The target is an interleukin family protein from Batrachia, the group that includes frogs and salamanders, and the sequence used may be just one domain of it. Its binding site is an acid-rich surface of helices and a loop, and the binder is a nanobody of 126 residues. All structures and binding outcomes here are computed predictions, and none comes from an assay.

Target sequence: MMRCLCLLPAILAISVTADFGRPAADPEEGCAHVSSVFPSMLRELRNTFDKVKDYFQMKDNNLDTILLRDDLLEDFKGQLGCHSVSEMLRFYLDEVLPKANSQNKSIEQTVNFIGNTLFELRHMLKRCHRFLACEKRTKTIRQIKETYSKMEDNGINKAMGEFDIFIDYIEEYLMSKKR

Starting nanobody: QVQLVESGGGLVQAGGSLRLSCAVSGRTFRINAVGWFRQAPGKEREFVAGILVSDGSTYVADSAKGRFTISRDNAKNSVYLQMDSLKPEDTALYYCAAAIHDLKRYLRKALYYNYWGQGTQVTVSS

A model of the two together, with the target as the first chain:
């Protein structure tokens, strides 16, 4: 009765109660159209982020700390991978991007575009029914949020400065689901 | 995975020049940044120069600006550090490192690098 599993392409059956944990779709068919658009979406995110990458990385005053370590990638590839990906997308959408957007008028439009694209990406992943119903947060994501919070205002610059590391990890997650 | 092999170190007089080479082999298509670091005895490893694969942009530490140049030869999968106007303070073990991420400004920090060579000794005599 594990409701924490998130597998792409997971079978999410419609049960007599649809949220019962039964697979609803064939794992291999569940996100076919999603996999077809991901390469262009990630390329678009990388190209857009290149416009503001120097801005955030130059403002990042704590270069002895890495926020997005390799253990996040391990989580993405693990059993809770789609949950971990969803939680990190929420972190950027809800915590990081709103504050980054307000830092400078000249980057506002670029940051808004990143946010809109991430929102669409998360929406597409949810529609595949690959997100776990599990409320349990991984140790890795808890540590990322703690490290971010301890850096106070610099946390924004650090999290945005490592944004394309985040995109690289999402890409690895998506490639691991394609086979 | 990825292997890095440095060469070109040695003994040189102050004011002289050396060219270090870093041969990159293995899954080289995954490498998006290459950096040179150095470590003198009793000191922490420090950034010297780095190059981004994506656009060829180069970065050089303030202590080496105007004296050191980093370049890349795509055909040979090699990265070079040209060191001119060498000073005794440049004496160190020089490491080549590679990262799988497009580090940009983070290329100055060793903790962002995934692969490391064994190092080549540079000794600058007075």
């Amino acid at each position: 009765m594990m409701r924490c599993l998130c597998l792409l392409p997971a079978i999410l059956a419609i049960s007599v109660t649809a949220d019962f944990g039964r697979p609803a779709a064939d794992p291999e068919e569940g996100c076919a159209h999603v996999s077809s658009v991901f390469p262009s979406m990630l390329r678009e995110l990388r190209n857009t982020f290149d416009k503001v990458k120097d801005y955030f990385q130059m403002k990042d005053n704590n270069l002895d700390t890495i926020l997005l370590r390799d253990d996040l990638l391990e989580d993405f590839k693990g059993q809770l991978g789609c949950h971990s990906v969803s939680e990190m997308l929420r972190f950027y959408l809800d915590e990081v991007l709103p504050k980054a957007n307000s830092q400078n008028k000249s980057i506002e439009q670029t940051v808004n575009f990143i946010g809109n694209t991430l929102f669409e990406l998360r929406h597409m992943l949810k529609r595949c029914h690959r997100f776990l119903a599990c409320e349990k947060r991984t140790k890795t994501i808890r540590q990322i949020k703690e490290t971010y919070s301890k850096m106070e205002d610099n946390g924004i610059n650090k999290a945005m400065g490592e944004f394309d590391i985040f995109i690289d990890y999402i890409e690895e997650y998506l490639m691991s689901k394609k086979r | 995975q990825v292997q890095l092999v440095e060469s070109g170190g040695g003994l040189v007089q102050a004011g002289g020049s050396l060219r270090l080479s870093c041969a990159v082999s293995g899954r080289t298509f995954r490498i998006n940044a290459v950096g040179w670091f150095r470590q003198a005895p009793g000191k922490e490893r420090e950034f010297v120069a780095g190059i981004l694969v994506s656009d060829g942009s180069t970065y050089v530490a303030d202590s080496a600006k105007g004296r050191f140049t980093i370049s890349r030869d795509n055909a040979k999968n090699s990265v070079y550090l040209q060191m001119d106007s060498l000073k005794p303070e440049d004496t160190a073990l020089y490491y080549c490192a590679a990262a799988i991420h497009d580090l940009k400004r983070y290329l100055r920090k060793a903790l962002y690098y995934n692969y490391w060579g064994q190092g080549t000794q540079v000794t600058v005599s007075s």

Residues are numbered sequentially along each chain, not by an antibody scheme. On the target, the site takes in a helical stretch from Asp50 to Met58, a loop from Asp60 to Ile66, nearby Asp70, and a helical stretch from Asn157 to Glu172. The nanobody meets it mainly through CDR3, where all mutations lie unless noted, while Arg30 in CDR1 forms a salt bridge with target Glu172. Each variant is built on and compared with the reference, the best design so far, which begins as the starting nanobody.

## Variant 1: positions 106, 111 and 112

The mutations are tyrosine 106 to arginine, leucine 111 to valine and tyrosine 112 to alanine. Binder Tyr106 lies against target Gln57, Leu63, Gly161 and Glu162 and hydrogen-bonds to Asp60. Binder Leu111 covers target Asp64, Thr65 and Ile66, while binder Tyr112 rests on Ile66 and Ile165 and hydrogen-bonds to Lys158 and Glu162.

Introducing these mutations sharply lowers predicted affinity, and they are dropped. No reliable bound structure emerges. Losing both aromatic rings plausibly removes much of the interface, though no single mutation can be blamed.

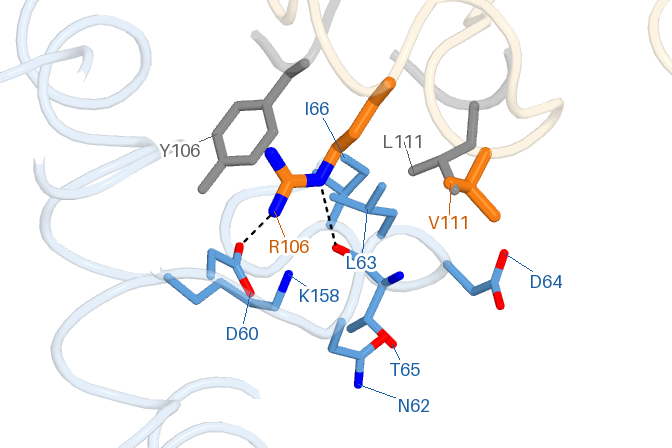
Tyrosine 106 to arginine and leucine 111 to valine, with old side chains in gray, new ones in orange, and target residues including Asp60, Leu63 and Ile66 in blue. Only one of the repeated predictions is pictured each time, with dashes for its possible hydrogen bonds; the discussion ignores those that don't recur across predictions.

## Variant 2: position 109

The mutation is lysine 109 to alanine. The lysine leans on target Leu63 and forms a salt bridge with Asp64.

Given this mutation, the binder is expected to bind better, and the variant becomes the reference. Ala109 only grazes Leu63, so new contacts do not explain the gain. An exposed salt bridge may repay little of the cost of immobilizing a lysine and stripping away its water.

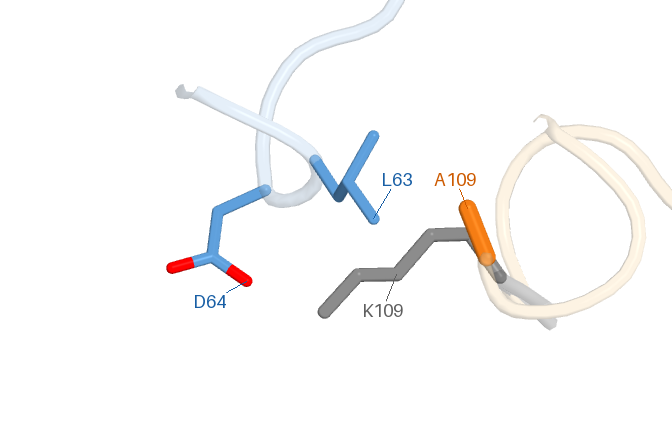
Lysine 109 to alanine, beside target Leu63 and Asp64.

## Variant 3: positions 104 and 107

This variant changes lysine 104 to arginine and leucine 107 to isoleucine. The lysine lies along target Lys53 and pairs with Asp54, while the leucine has no stable contact.

Assessed against the target, the variant shows a predicted gain in affinity, and both mutations enter the reference. Arg104 forms salt bridges with both Asp50 and Asp54, despite the like charge of Lys53 beside it, and Ile107 makes no lasting contact. Binder Asp102 loses its salt bridge to target Lys53 but also escapes the like charge of Asp164. Arginine's broad charged group, able to span neighboring acids, is the likelier cause, although it is not tested alone.

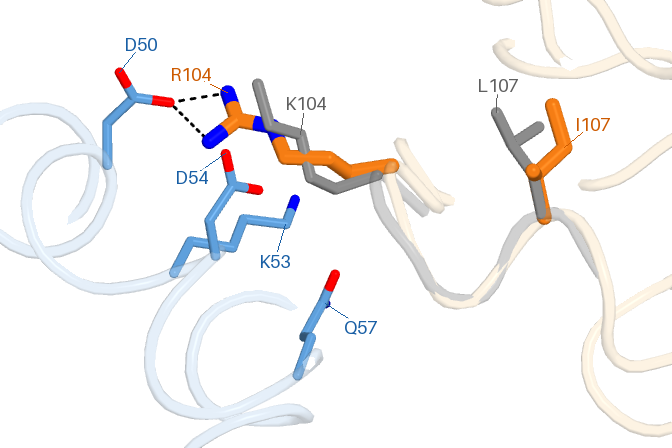
Lysine 104 to arginine and leucine 107 to isoleucine, with target Asp50, Lys53 and Asp54.

## Variant 4: positions 105 and 111

Here arginine 105 goes to glycine and leucine 111 to proline. In the current reference, Arg105 lies against target Gln57 and Met58, pairs with Asp54, and hydrogen-bonds to Gln57 through its backbone. Leu111 covers the target loop from Asp64 to Ile66.

Introducing the pair leaves predicted affinity about the same, so the reference stays. Gly105 retains the backbone bond, and Pro111 touches Asp64 and Ile66. The side chain at 105 appears dispensable, perhaps because Arg104 already engages Asp54.

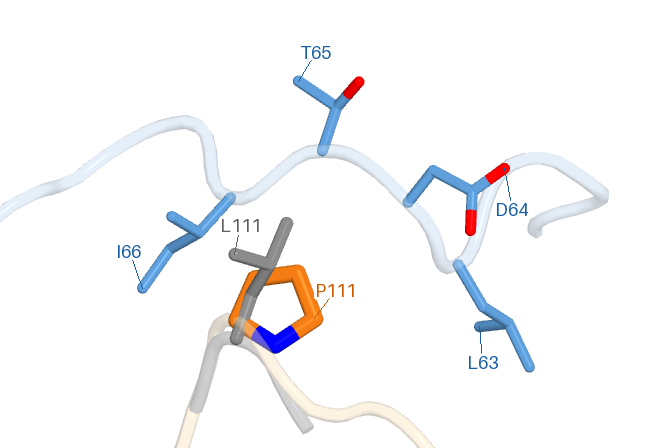
Leucine 111 to proline, against target Leu63, Asp64, Thr65 and Ile66.

## Variant 5: positions 100, 105 and 111

Isoleucine 100 to valine joins arginine 105 to glycine and leucine 111 to proline. Ile100 has no stable contact, Arg105 meets target Asp54, Gln57 and Met58, and Leu111 lies on the loop.

With these mutations, the binder is predicted to bind much as before, and none is kept. Gly105 and Pro111 behave as in variant 4. Val100 stays off the target, which probably explains why shortening it matters little.

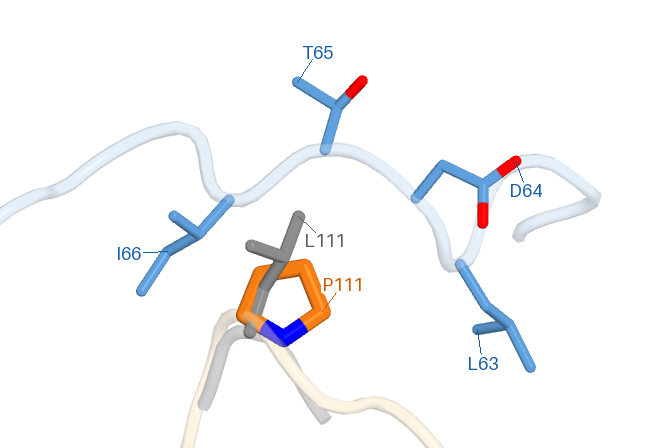
Leucine 111 to proline, beside the target loop from Leu63 to Ile66.

## Variant 6: positions 53 and 111

The mutations are valine 53 to tryptophan, in CDR2, and leucine 111 to proline. Binder Val53 makes no lasting contact, while Leu111 touches target Asp64, Thr65 and Ile66.

The computed result is essentially no change in affinity, and the reference stands. Pro111 again meets Asp64 and Ile66, but Trp53 finds no steady partner. A larger hydrophobic side chain seems to offer little where it does not engage the target.

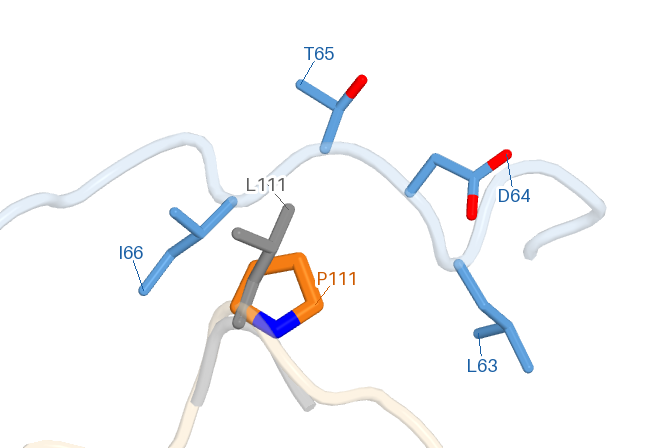
Leucine 111 to proline, near target Asp64, Thr65 and Ile66.

## Variant 7: positions 102, 111 and 114

This variant changes aspartate 102 to threonine, leucine 111 to valine and asparagine 114 to aspartate. The backbone of Asp102 hydrogen-bonds to target Lys53, Leu111 covers the loop, and Asn114 brushes target Asp70.

Introducing these mutations greatly lowers modelled affinity, and they are discarded. Thr102 touches Lys53 without the hydrogen bond, Val111 reaches only Ile66, and Asp114 loses contact. Binder Arg104 also loses its salt bridge to Asp50. Repulsion between Asp114 and target Asp70 may add to these losses, but the effects cannot be separated.

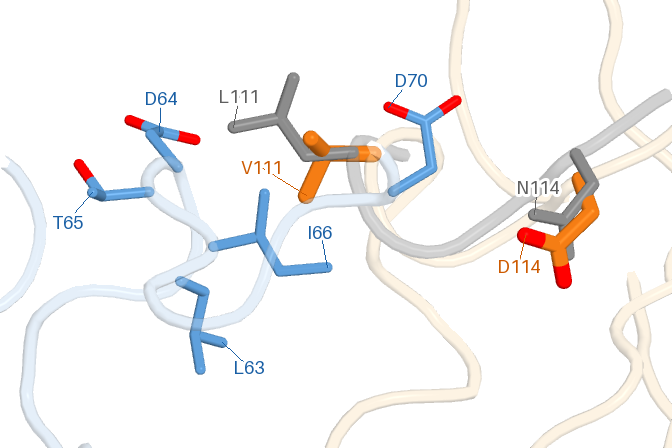
Leucine 111 to valine and asparagine 114 to aspartate, with target Asp64, Ile66 and Asp70.

## Variant 8: positions 104, 105 and 109

Arginine 104 goes to glycine, arginine 105 to tyrosine and alanine 109 to threonine. Arg104 pairs with target Asp50 and Asp54, Arg105 meets Asp54, Gln57 and Met58, and Ala109 rests on Leu63.

Given these mutations, the binder is expected to bind far worse, so the reference is retained. Gly104 has no stable contact, Tyr105 lies against Gln57 and Leu63, and Thr109 hydrogen-bonds to the Leu63 backbone. Binder Asp102 again sits near the like charge of target Asp164. The new contacts probably cannot make up for leaving Asp50 and Asp54 without their arginine partners.

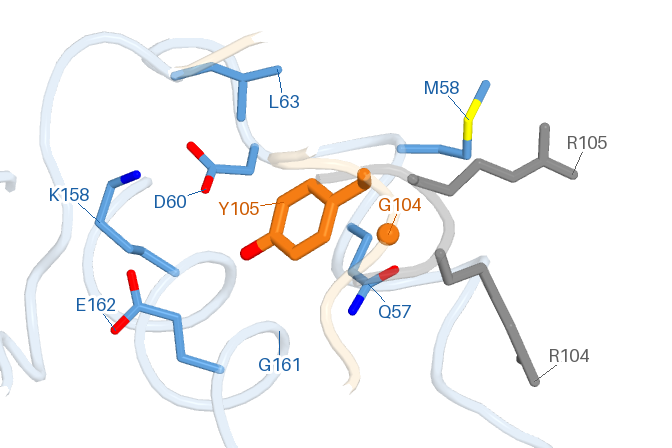
Arginine 105 to tyrosine and arginine 104 to glycine, with target residues including Gln57, Met58 and Leu63.

## Variant 9: positions 101 and 103

The mutations are histidine 101 to phenylalanine and leucine 103 to glutamate. His101 sits against target Ile165 and Tyr169 and hydrogen-bonds to Asp168. Leu103 only skims Lys53 and Gln57.

The variant shows a large predicted loss in affinity and is set aside. It cannot be placed on the target with confidence. Phenylalanine lacks histidine's hydrogen-bonding nitrogens, and glutamate brings negative charge to an acidic site, so either could be responsible.

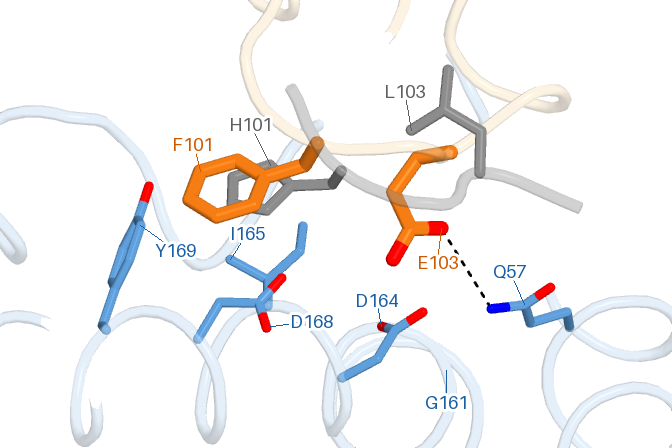
Histidine 101 to phenylalanine and leucine 103 to glutamate, with target Gln57, Ile165, Asp168 and Tyr169.

## Variant 10: positions 102, 103 and 111

Here aspartate 102 goes to alanine, leucine 103 to asparagine and leucine 111 to tyrosine. Asp102 bonds to target Lys53 through its backbone, Leu103 lightly touches Lys53 and Gln57, and Leu111 lies on the loop.

Introducing all three lowers predicted affinity steeply, and none is carried forward. With no dependable pose, the cause is uncertain. The changes at 102 and 103 may alter the shape of CDR3, or tyrosine may crowd the target loop.

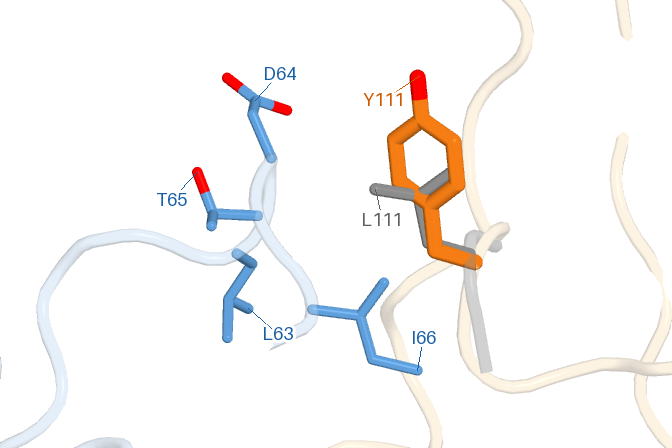
Leucine 111 to tyrosine, laid onto the earlier design's pose beside target Leu63, Asp64, Thr65 and Ile66.

## Variant 11: position 104

The sole mutation is arginine 104 to tyrosine. The arginine runs along target Lys53 and bridges Asp50 and Asp54.

With tyrosine here, the binder is predicted to bind much worse, and Arg104 stays. The complex has no trustworthy pose. This isolated change suggests that a large polar side chain cannot stand in for positive charge opposite these aspartates.

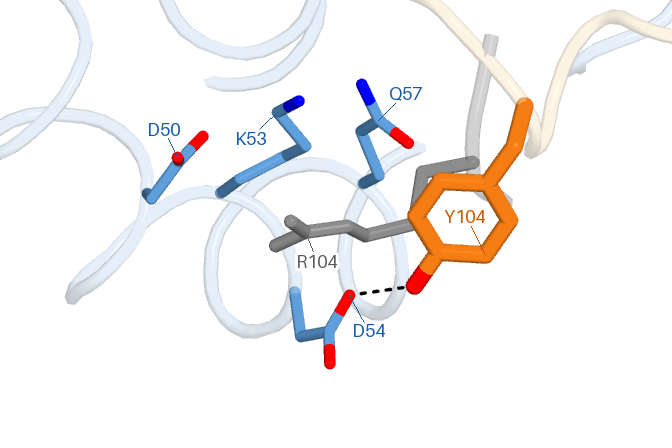
Arginine 104 to tyrosine, facing target Asp50, Lys53 and Asp54.

## Variant 12: position 111

Leucine 111 to proline is tested alone. The leucine contacts target Asp64, Thr65 and Ile66.

The prediction is no appreciable change in affinity, so the reference holds. Proline gives up Thr65 but keeps Asp64 and Ile66, which seems to be enough. Its near neutrality also supports reading the accompanying mutations in variants 4 to 6 as roughly neutral.

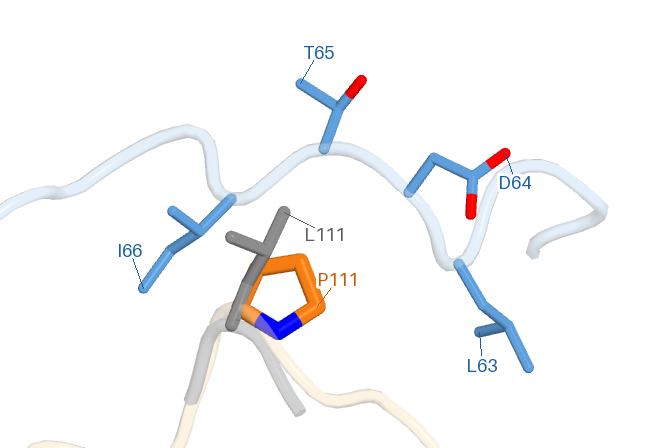
Leucine 111 to proline, alongside target Asp64, Thr65 and Ile66.

## Variant 13: position 112

The mutation is tyrosine 112 to tryptophan. The tyrosine nestles against target Ile66, Glu162 and Ile165 and hydrogen-bonds to Lys158 and Glu162.

Introducing tryptophan lowers predicted affinity, and Tyr112 is kept. The new ring touches Ile66, Glu162 and Ile165 but loses the hydrogen bonds, and binder His101 loses its hold on target Asp168. The position appears to need tyrosine's hydroxyl, and the larger ring may also shift the neighboring interface.

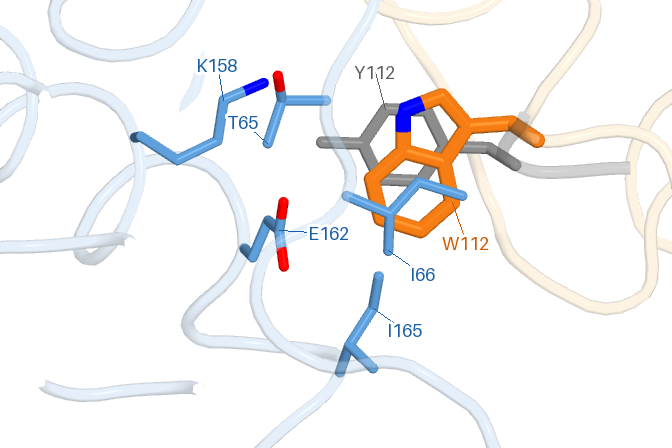
Tyrosine 112 to tryptophan, among target Ile66, Lys158, Glu162 and Ile165.

## Variant 14: positions 104 and 111

This variant changes arginine 104 to tryptophan and leucine 111 to phenylalanine. Arg104 pairs with target Asp50 and Asp54, and Leu111 covers Asp64 to Ile66.

Given both mutations, the binder is expected to bind far worse, and they are dropped. No convincing bound arrangement appears. As in variant 11, losing the charge at 104 could account for this, leaving the effect of Phe111 unknown.

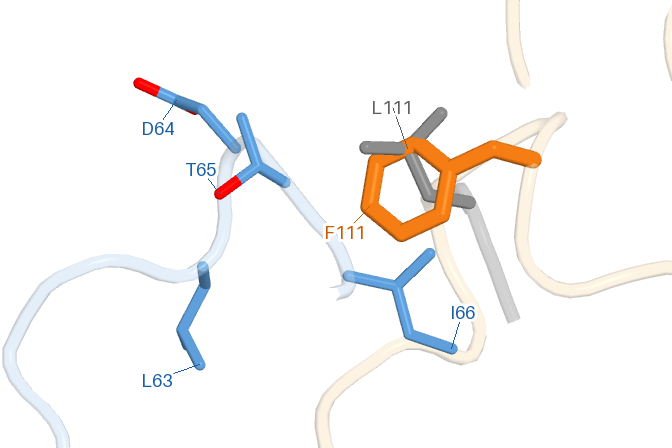
Leucine 111 to phenylalanine, next to target Leu63, Asp64, Thr65 and Ile66.

## Variant 15: position 104

The mutation is arginine 104 to proline, at the residue that spans target Asp50 and Asp54 beside Lys53.

The computed outcome is a large loss in affinity, and the reference is unchanged. The pose is again unreliable. Proline may distort the CDR3 backbone, but lost positive charge is the simpler inference, since glycine, tyrosine and tryptophan share that deficit.

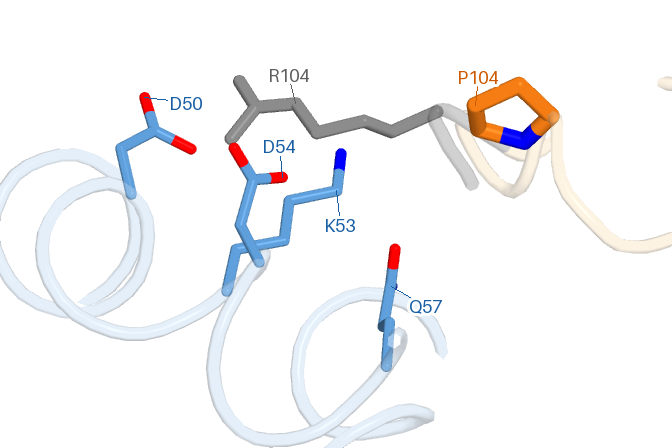
Arginine 104 to proline, opposite target Asp50, Lys53 and Asp54.

## Variant 16: positions 57, 108 and 111

Serine 57 to lysine, in CDR2, comes with arginine 108 to valine and leucine 111 to proline. Binder Ser57 and Arg108 have no stable contacts, and Leu111 lies on the target loop.

Introducing these mutations raises predicted affinity, and all three enter the reference. Lys57 stays off the target, Val108 grazes Leu63, and Pro111 meets Asp64 and Ile66. Proline alone makes little difference, so the gain probably involves 57, 108 or the combination. The contacts do not explain it clearly.

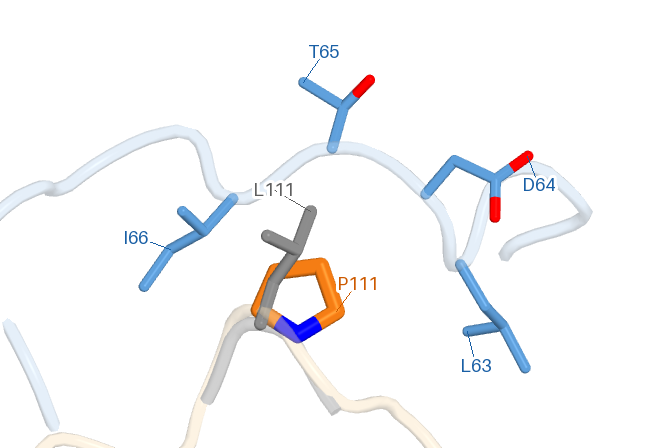
Leucine 111 to proline, by the target loop from Leu63 to Ile66.

## Variant 17: position 100

The mutation is isoleucine 100 to valine. The isoleucine makes no lasting contact with the target.

With valine here, the binder is expected to bind about as well, and Ile100 remains. Valine also stays clear of the target, consistent with variant 5.

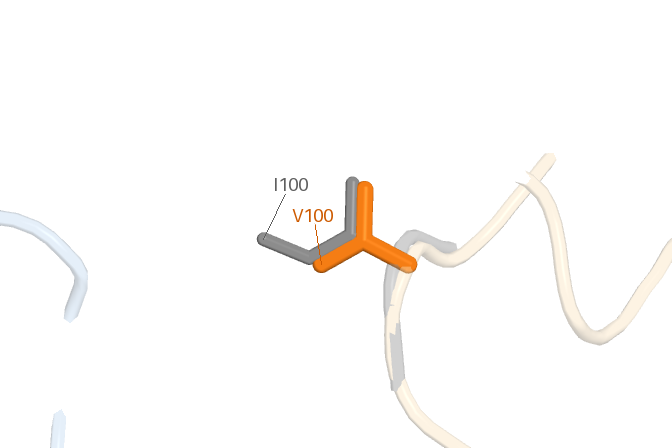
Isoleucine 100 to valine, with no target residue close enough to be drawn.

## The resulting design

Variant 16 is the best design overall, with a confidently modelled interface and far better predicted binding than the start. It carries Lys57, Arg104, Ile107, Val108, Ala109 and Pro111.

Final nanobody: QVQLVESGGGLVQAGGSLRLSCAVSGRTFRINAVGWFRQAPGKEREFVAGILVSDGKTYVADSAKGRFTISRDNAKNSVYLQMDSLKPEDTALYYCAAAIHDLRRYIVAAPYYNYWGQGTQVTVSS

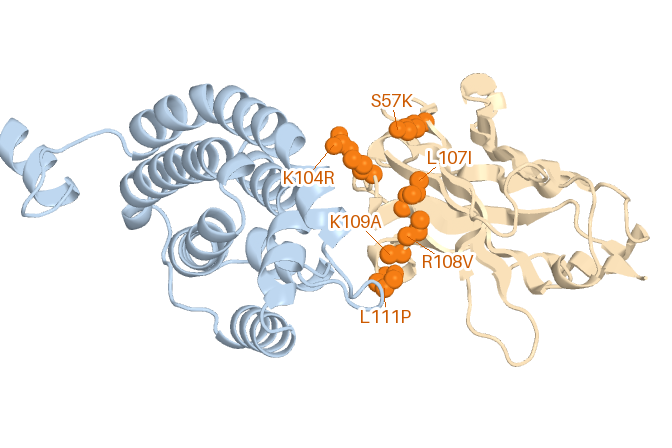
The whole final complex, with the target in pale blue, the binder in pale orange, and side chains that differ from the start as orange spheres.

## What this target wants

The predictions favor a positive side chain at binder position 104, preferably arginine, facing target Asp50 and Asp54. They also favor tyrosine at 112, whose ring meets target Ile66 and Ile165 while it hydrogen-bonds to Lys158 and Glu162. Binder Tyr106, bonded to target Asp60, and His101, bonded to Asp168, look worth preserving, though each is changed only alongside other mutations. The same caution applies to binder Asp102, Leu103 and Asn114, the last of which hydrogen-bonds to target Asp70 in the final model. The salt bridge from binder Arg30 to target Glu172 persists but is untested.

Along the target loop, the predictions favor compact nonpolar side chains: alanine at 109, and leucine or proline at 111. Position 105 tolerates glycine, which keeps its backbone bond to target Gln57, and the changes tried at binder positions 53 and 100 matter little. The models argue against uncharged residues at 104 and against tryptophan or, less certainly, alanine at 112. On evidence from combined mutations only, they also discourage new acidic side chains near this acidic site.